The target was a DUF3303 domain-containing protein from Flavobacteriales.

Target sequence: MNRRIKLLWDFRGPAAKETAKHHAIHLKDFVKKEALALDIVGSNDLSEFHSVAFMVVEESMMIQIRDALLPHRGEVYVE

Starting antibody Fv, with heavy (H:) and light (L:) chains each numbered sequentially: VH: QVQLQQSGPELVRPGASVKMSCKASGYTFTDHYMHWVKQRPGQALEWIGMINPKYGLPTLNQKFRGKATLNVDKSSNTAYMQLSSLTSEDSAVYYCARLLGDSYYWGQGTTLTVSS VL: DIQMTQSPASLSASVGETVTITCRASENIGNDLTWYQQKQGKSPQLLVYVANNLAEGVPSRFSGSGSGTQFSLKINSLQPEDFGGYFCQHGFLPPYTFGGGTKLEVK

Modelled complex:
């Protein structure tokens, strides 16, 4: 299994954008601390009051990382 | 020892709302999702959704969007589910559960009966 | 959403027989499949997680296998306490849907 999984954290409300950016920094620190092979981390604004932070992981690491970081949802990542 | 203690049975009229609870003990509440599951008599289990108790972030099955609302109270280690606009199709046993991680624990279930 | 198709829906067997229950996922779920046993009126109990890992305290006559879209639960040499309901659930991506269940009854 060589699929990559995009894990997402949803943030809503007037502070959504800033909260998502802050969470993405936490995710980048996690990638560095755990020496993960993939460093595809960031945040996106989906609407004025809805932003996401995201982290792409190898499928083999998905359960471990999901349990450690508790994302809201996920999707198969296609570049 | 992990224990999930659910609130008692509910008898309600159609159109009403109900809020049921799930009190967790024996583990760090904010380290694990809390899942909610529906089971009508003689029927399969249906996954309603889960909530990340650290952030209060729910993920709902789209089938239950607008029907179920998930919340937590971190100070009492309690998860809540509210069901709205009740119909006879909502009559079921509802479970809270810690699933899909390093361990699996189920509450005893809350029976909801919607009757006119 | 990923749909789980479980078969058979019901199964009659005698003590000592070997039975197999299957679940098919509508999409590749890797090995993220869980099996539960449920006795009438009780909460589900874990049997197998991540396709083939036997839960603590579950007898070795139970085994899980499969990956991708096809999964099986095998029960060797059925015992009286094995009759009841069986369900699969995937853990890949939400919603974490269940199979329709299998009712295992004594013949």

Every structure and outcome here was predicted by computation, and none was checked by experiment.

The first variant changed H:Tyr55 to Leu, H:Thr59 to Asn and L:Leu93 to Phe. H:Tyr55 had grazed the target's His23, H:Thr59 had hydrogen-bonded to the His72 backbone, and L:Leu93 had rested on Gly74 and Glu75. The effect on binding: probable improvement. H:Leu55 met Phe11, H:Asn59 added a bond to the His72 side chain, and L:Phe93 also reached Ile5 and Val76. Elsewhere, L:Asp32 gained a salt bridge with Arg66. Any of these could have helped, and this variant became the parent.

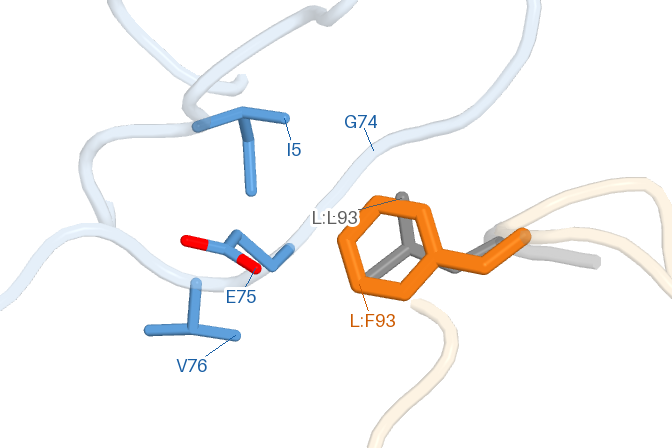
L:Leu93 to Phe beside Ile5, Gly74, Glu75 and Val76, with the old side chain gray, the new one orange and target residues blue. The close-ups each come from a single predicted structure, whose polar contacts are dashed; the text follows the consensus of the predictions, so the two can differ.

Next came H:Asn59 to Tyr, H:Leu100 to Trp and L:Asn28 to Thr. The old residues had engaged His72, Arg66 and Arg3, respectively. These edits greatly reduced predicted affinity. H:Tyr59 lay against His72 and Arg73 without hydrogen-bonding, H:Trp100 stayed on Arg66, and L:Thr28 bonded to Arg3 only through its backbone. Extra bulk apparently could not replace polar contacts.

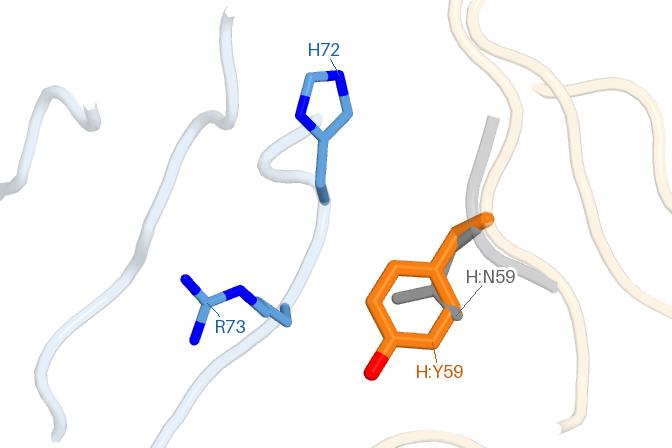
H:Asn59 to Tyr beside His72 and Arg73.

Another variant took H:Thr28 to Asp, H:Tyr33 to Glu and H:Gly56 to Glu. Only H:Tyr33 had made steady contact, covering Arg66, Leu70 and Pro71 and bonding to the Pro71 backbone. Affinity was estimated to be far below the parent's. No reliable pose emerged, plausibly because a carboxylate replaced a ring on a partly nonpolar surface.

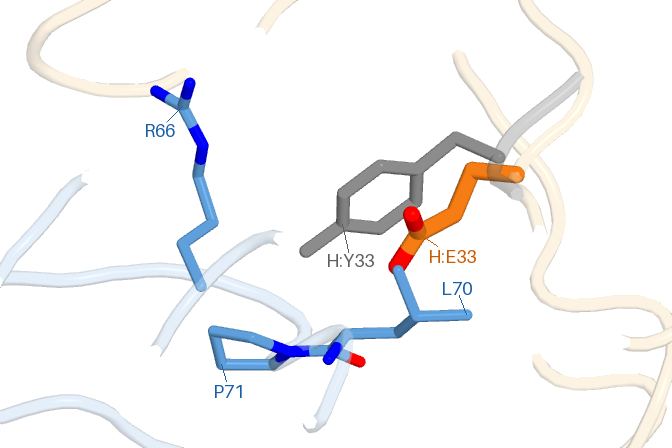
H:Tyr33 to Glu, overlaid on the parent's pose, with Arg66, Leu70 and Pro71.

Consider H:Asn52 to Met, H:Pro58 to His and L:Asp32 to Met. H:Asn52 had bonded to the Leu70 backbone, the H:Pro58 backbone to His72, and L:Asp32 had touched Ile63 while pairing with Arg66. Modelled affinity was sharply lowered, and the binder's placement was uncertain. Methionine can supply neither the amide's hydrogen bond nor the acid's charge, which may explain it.

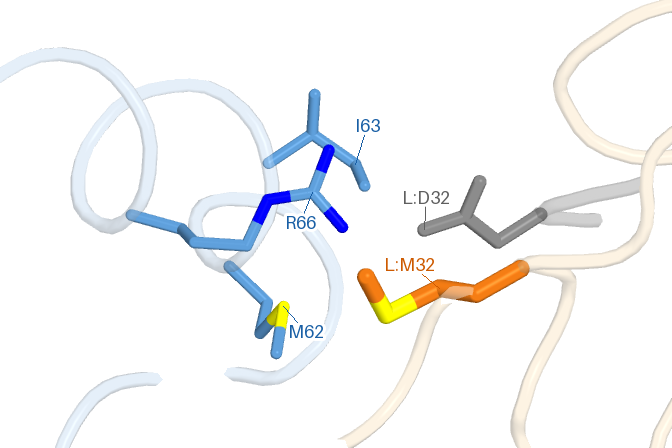
L:Asp32 to Met near Met62, Ile63 and Arg66.

H:Tyr33 to Phe, L:Asp32 to Leu and L:Val50 to Ile altered the ring over Pro71, the partner of Arg66 and a contact with Ile63. The effect on binding: probable severe impairment. No convincing complex was found. The lost hydroxyl and the lost charge were both likely contributors.

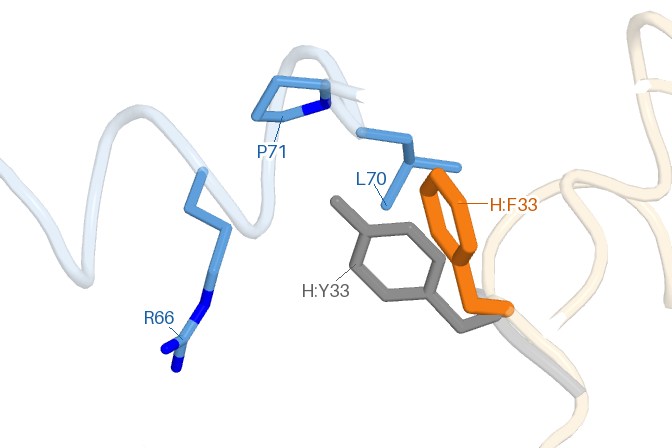
H:Tyr33 to Phe, overlaid on the parent's pose, with Arg66, Leu70 and Pro71.

H:Leu55 to Tyr, H:Leu100 to Ile and L:Asn28 to Phe replaced residues that had met Phe11, Arg66 and Arg3. Together they cut predicted affinity steeply. With the pose in doubt, no new contacts could be trusted to explain why.

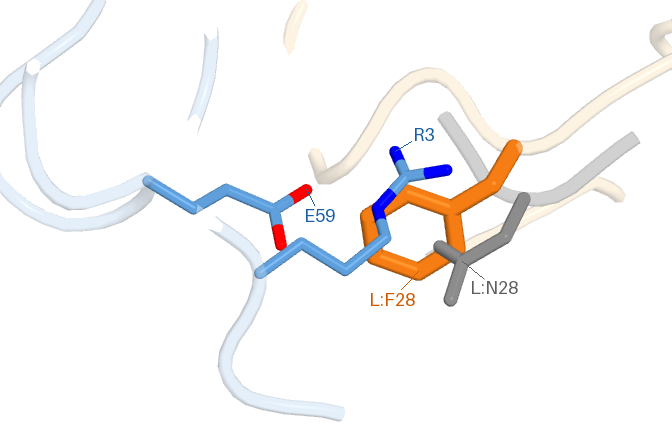
L:Asn28 to Phe near Arg3 and Glu59.

The next variant combined H:Asn59 to Tyr, L:Gly91 to Tyr and L:Pro94 to Ile. H:Asn59 had held His72, the L:Gly91 backbone had bonded to Arg66, and L:Pro94 had leaned on Arg73. Estimated affinity was much lower than the parent's, with no dependable pose. A ring in place of glycine may have crowded Arg66, and H:Tyr59 again removed the amide.

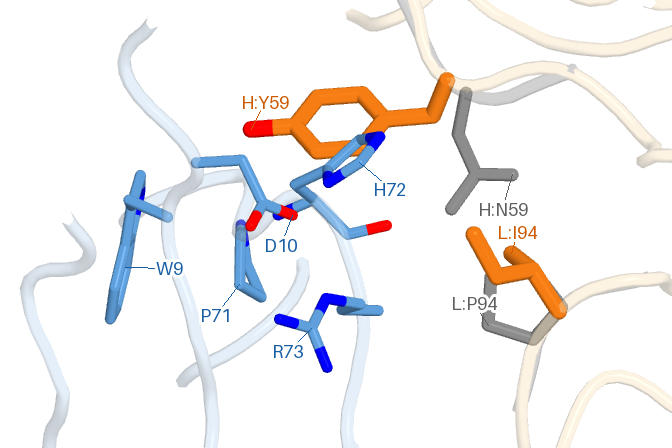
H:Asn59 to Tyr and L:Pro94 to Ile, overlaid on the parent's pose, with Trp9, Asp10, Pro71, His72 and Arg73.

Take H:Tyr33 to Lys, H:Leu55 to Ile and L:Asp32 to Glu, at the contacts with Pro71, Phe11 and Arg66. Relative to the parent, computed affinity fell a long way. The binder shifted: H:Lys33 only brushed Leu70, H:Ile55 lost steady contact, and L:Glu32 touched Ile63 without the salt bridge. H:Arg65 also came near the like-charged Arg12. Keeping an acid evidently did not guarantee the pairing with Arg66.

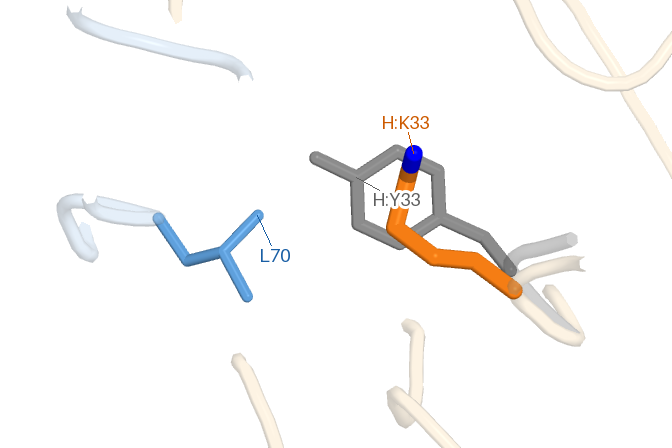
H:Tyr33 to Lys near Leu70, with the parent overlaid on the variant's pose.

Then came H:His32 to Arg, H:Gly101 to Arg and L:Gly91 to Ala. The first two had skimmed Leu70 and Asp67, and the last had bonded to Arg66. The effect on binding: probable impairment. H:Arg32 remained peripheral, H:Arg101 reached Ile63, and L:Ala91 kept the backbone bond. The contacts gave no clear cause, though added positive charge near Arg66 may have been unwelcome.

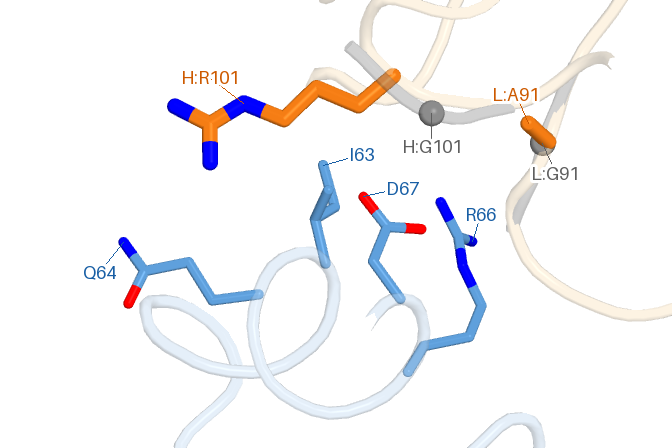
H:Gly101 to Arg and L:Gly91 to Ala with Ile63, Gln64, Arg66 and Asp67.

H:Asn59 to Lys, H:Gly101 to Leu and L:Phe92 to Leu followed. H:Asn59 had bonded to His72, H:Gly101 had grazed Asp67, and L:Phe92 had covered Arg3, Ile5 and Met62. These edits greatly weakened predicted binding and left the pose unresolved. Leucine may have been a poor fit for the patch the ring had filled.

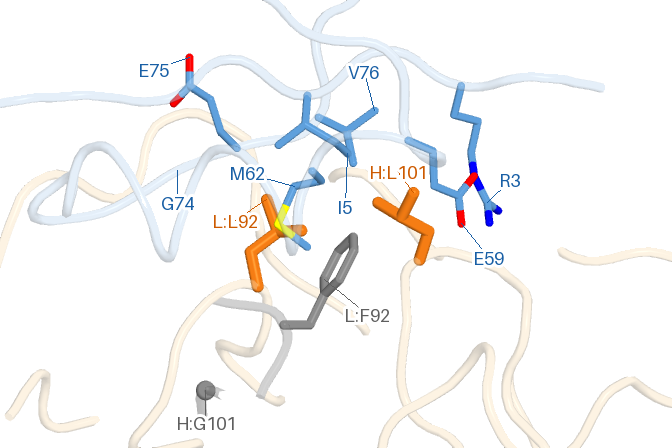
L:Phe92 to Leu and H:Gly101 to Leu with Arg3, Ile5, Glu59, Met62, Gly74, Glu75 and Val76.

The following variant made H:Asn52 to Arg, H:Pro53 to Asn and L:Val50 to Thr. H:Asn52 had bonded to Leu70, H:Pro53 had skimmed it, and L:Val50 had touched Ile63. Affinity was estimated to be far lower than the parent's. H:Arg52 made only glancing contacts, H:Asn53 made no steady ones, and L:Thr50 stayed on Ile63. Arginine was probably too long to reproduce the bond to the Leu70 backbone.

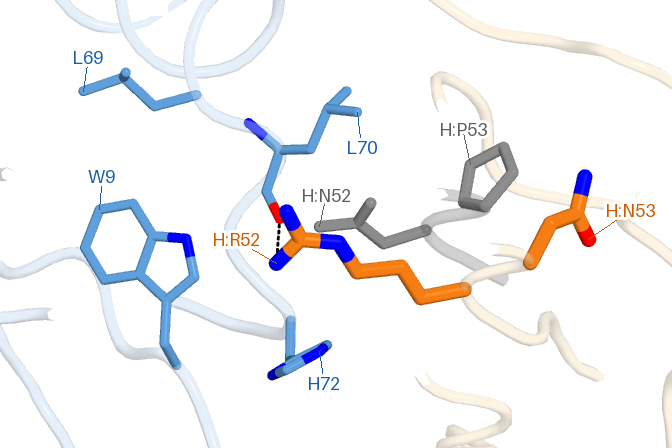
H:Asn52 to Arg and H:Pro53 to Asn with Trp9, Leu69, Leu70 and His72.

Consider H:Asp31 to Tyr, H:Gly101 to Lys and L:Asn28 to Gln. The heavy-chain pair had lain loosely by Asp67, and L:Asn28 had held Arg3. Predicted affinity was lowered. H:Tyr31 stayed marginal, H:Lys101 met Ile63, and L:Gln28 touched Met1 but lost the side-chain bond to Arg3. Like arginine before it, H:Lys101 found no salt bridge with Asp67, so its charge may have been a liability.

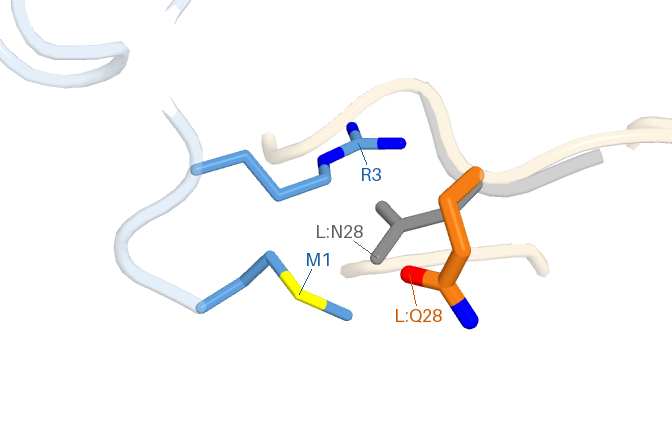
L:Asn28 to Gln beside Met1 and Arg3.

Next were H:Thr30 to Ile, H:Pro58 to Val and L:Phe93 to Leu. H:Thr30 had brushed Leu70, the H:Pro58 backbone had bonded to His72, and L:Phe93 had spanned Ile5 and Gly74 through Val76. The effect on binding: probable improvement. H:Ile30 and H:Val58 hardly met the target, and L:Leu93 withdrew to Gly74 and Glu75. However, H:Leu57 gained Trp9 and L:Phe92 regained Val76, so better packing by neighbors may have been responsible. L:Asn28 lost its side-chain bond to Arg3, which thus seemed dispensable. This variant became the parent.

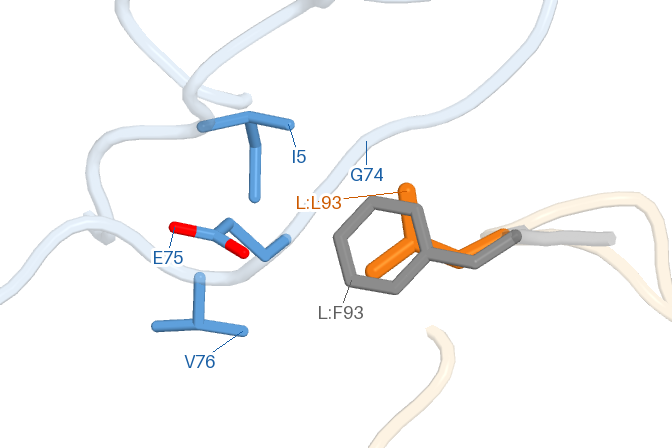
L:Phe93 to Leu beside Ile5, Gly74, Glu75 and Val76.

H:Tyr33 to Ser, L:Phe92 to Ile and L:Pro94 to Gln replaced the rings over Pro71 and Met62 and a faint contact with His72. The edits sharply reduced predicted affinity, and no credible pose remained. Removing an aromatic anchor from each chain was the likely cause.

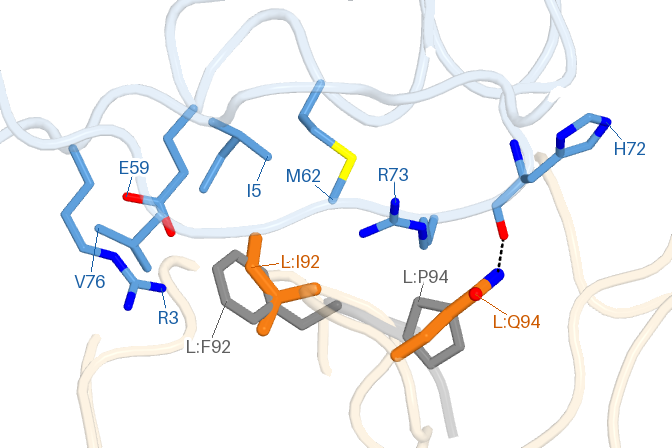
L:Phe92 to Ile and L:Pro94 to Gln with Arg3, Ile5, Glu59, Met62, His72, Arg73 and Val76.

Another variant took H:Asn59 to Thr, L:Gly30 to Ile and L:Val50 to Asn. H:Asn59 had bonded to the His72 backbone, L:Gly30 had grazed Arg3 and Glu59, and L:Val50 had rested on Ile63. Estimated affinity was far below the parent's. H:Thr59 still bonded to His72 and L:Ile30 met Glu59, but L:Asn50 scarcely reached Ile63. H:Tyr33, H:Met50 and L:Phe92 each lost some packing, suggesting a looser fit overall.

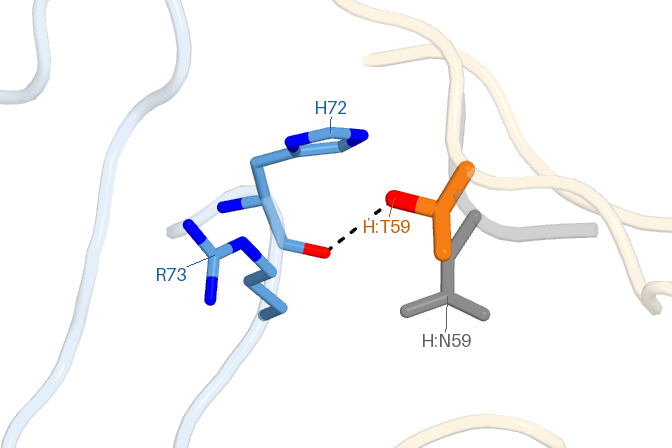
H:Asn59 to Thr beside His72 and Arg73.

Take H:Tyr33 to Gln, H:Val58 to Leu and L:Phe92 to Tyr. H:Tyr33 had covered Arg66, Leu70 and Pro71, H:Val58 had brushed His72, and L:Phe92 had lain on Arg3, Ile5, Met62 and Val76. Modelled affinity dropped steeply, and the pose was unreliable. Losing the H:Tyr33 ring might have sufficed, though a hydroxyl on H:Tyr33's light-chain counterpart, L:Phe92, could also have suited its largely nonpolar patch poorly.

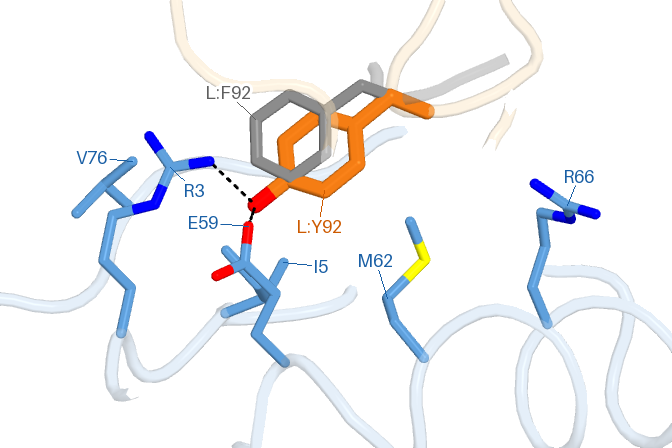
L:Phe92 to Tyr with Arg3, Ile5, Glu59, Met62, Arg66 and Val76.

H:Leu55 to Asn, L:Asp32 to Ser and L:Tyr96 to Trp altered the contact with Phe11, the salt bridge to Arg66 and a light touch on that same arginine. The effect on binding: probable severe impairment. The binder could not be placed with confidence, plausibly because both a hydrophobic contact and a charge pair were gone.

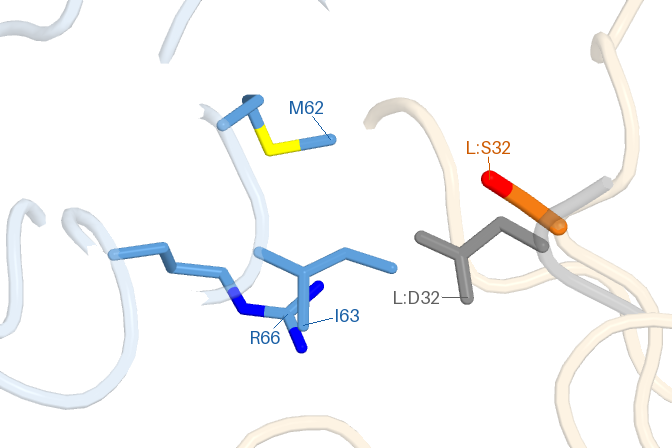
L:Asp32 to Ser, overlaid on the parent's pose, with Met62, Ile63 and Arg66.

H:Leu55 to Tyr, H:Val58 to Pro and H:Asn59 to Thr restored starting residues where the parent had touched Phe11 and His72. These edits greatly reduced predicted affinity. H:Tyr55 lay on His23 instead of Phe11, H:Pro58 made no steady contact, and H:Thr59 kept the bond to the His72 backbone. H:Leu57 lost Trp9 and H:Met50 lost His72. The parent's three residues therefore seemed to matter as a group, probably by seating this loop against the target's strands.

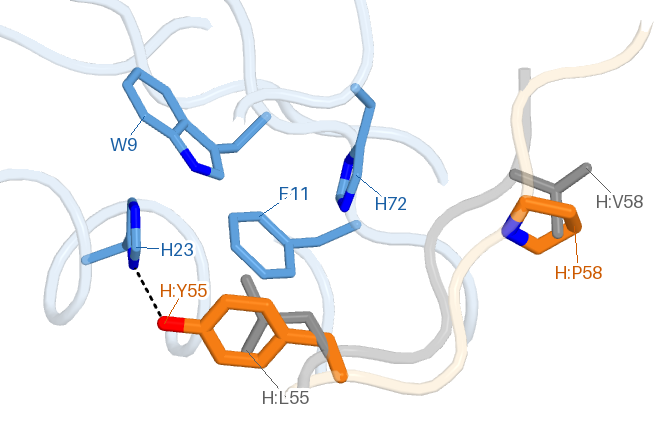
H:Leu55 to Tyr and H:Val58 to Pro with Trp9, Phe11, His23 and His72.

The best design carried H:Ile30, H:Leu55, H:Val58 and H:Asn59. It had a confidently modelled interface and was predicted to bind far better than the start.

Its sequence: VH: QVQLQQSGPELVRPGASVKMSCKASGYTFIDHYMHWVKQRPGQALEWIGMINPKLGLVNLNQKFRGKATLNVDKSSNTAYMQLSSLTSEDSAVYYCARLLGDSYYWGQGTTLTVSS VL: DIQMTQSPASLSASVGETVTITCRASENIGNDLTWYQQKQGKSPQLLVYVANNLAEGVPSRFSGSGSGTQFSLKINSLQPEDFGGYFCQHGFLPPYTFGGGTKLEVK

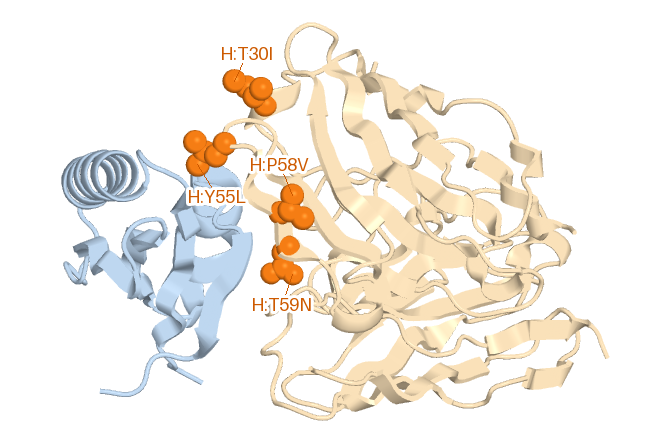
The whole final complex, with the target pale blue, the binder pale orange and side chains that differ from the start as orange spheres.

Because edits always came together, lessons about single positions remained inferences. The predictions favored two aromatic anchors: H:Tyr33 over Arg66, Leu70 and Pro71, and L:Phe92 over Arg3, Ile5, Met62 and Val76. Around Arg66 they favored a short acid at L:Asp32, the backbone of L:Gly91 and packing from H:Leu100. Small amides at H:Asn52 and H:Asn59 suited the exposed backbone of Leu70 and His72, while L:Asn28 met Arg3. Aliphatic side chains suited the rest: H:Leu55 and H:Leu57 by Phe11 and Trp9, with H:Val58 alongside, L:Val50 on Ile63, and L:Leu93 on Gly74 and Glu75. The predictions disfavored variants that replaced either anchor or L:Asp32, enlarged the small amides, or put a long or positively charged side chain at H:Gly101.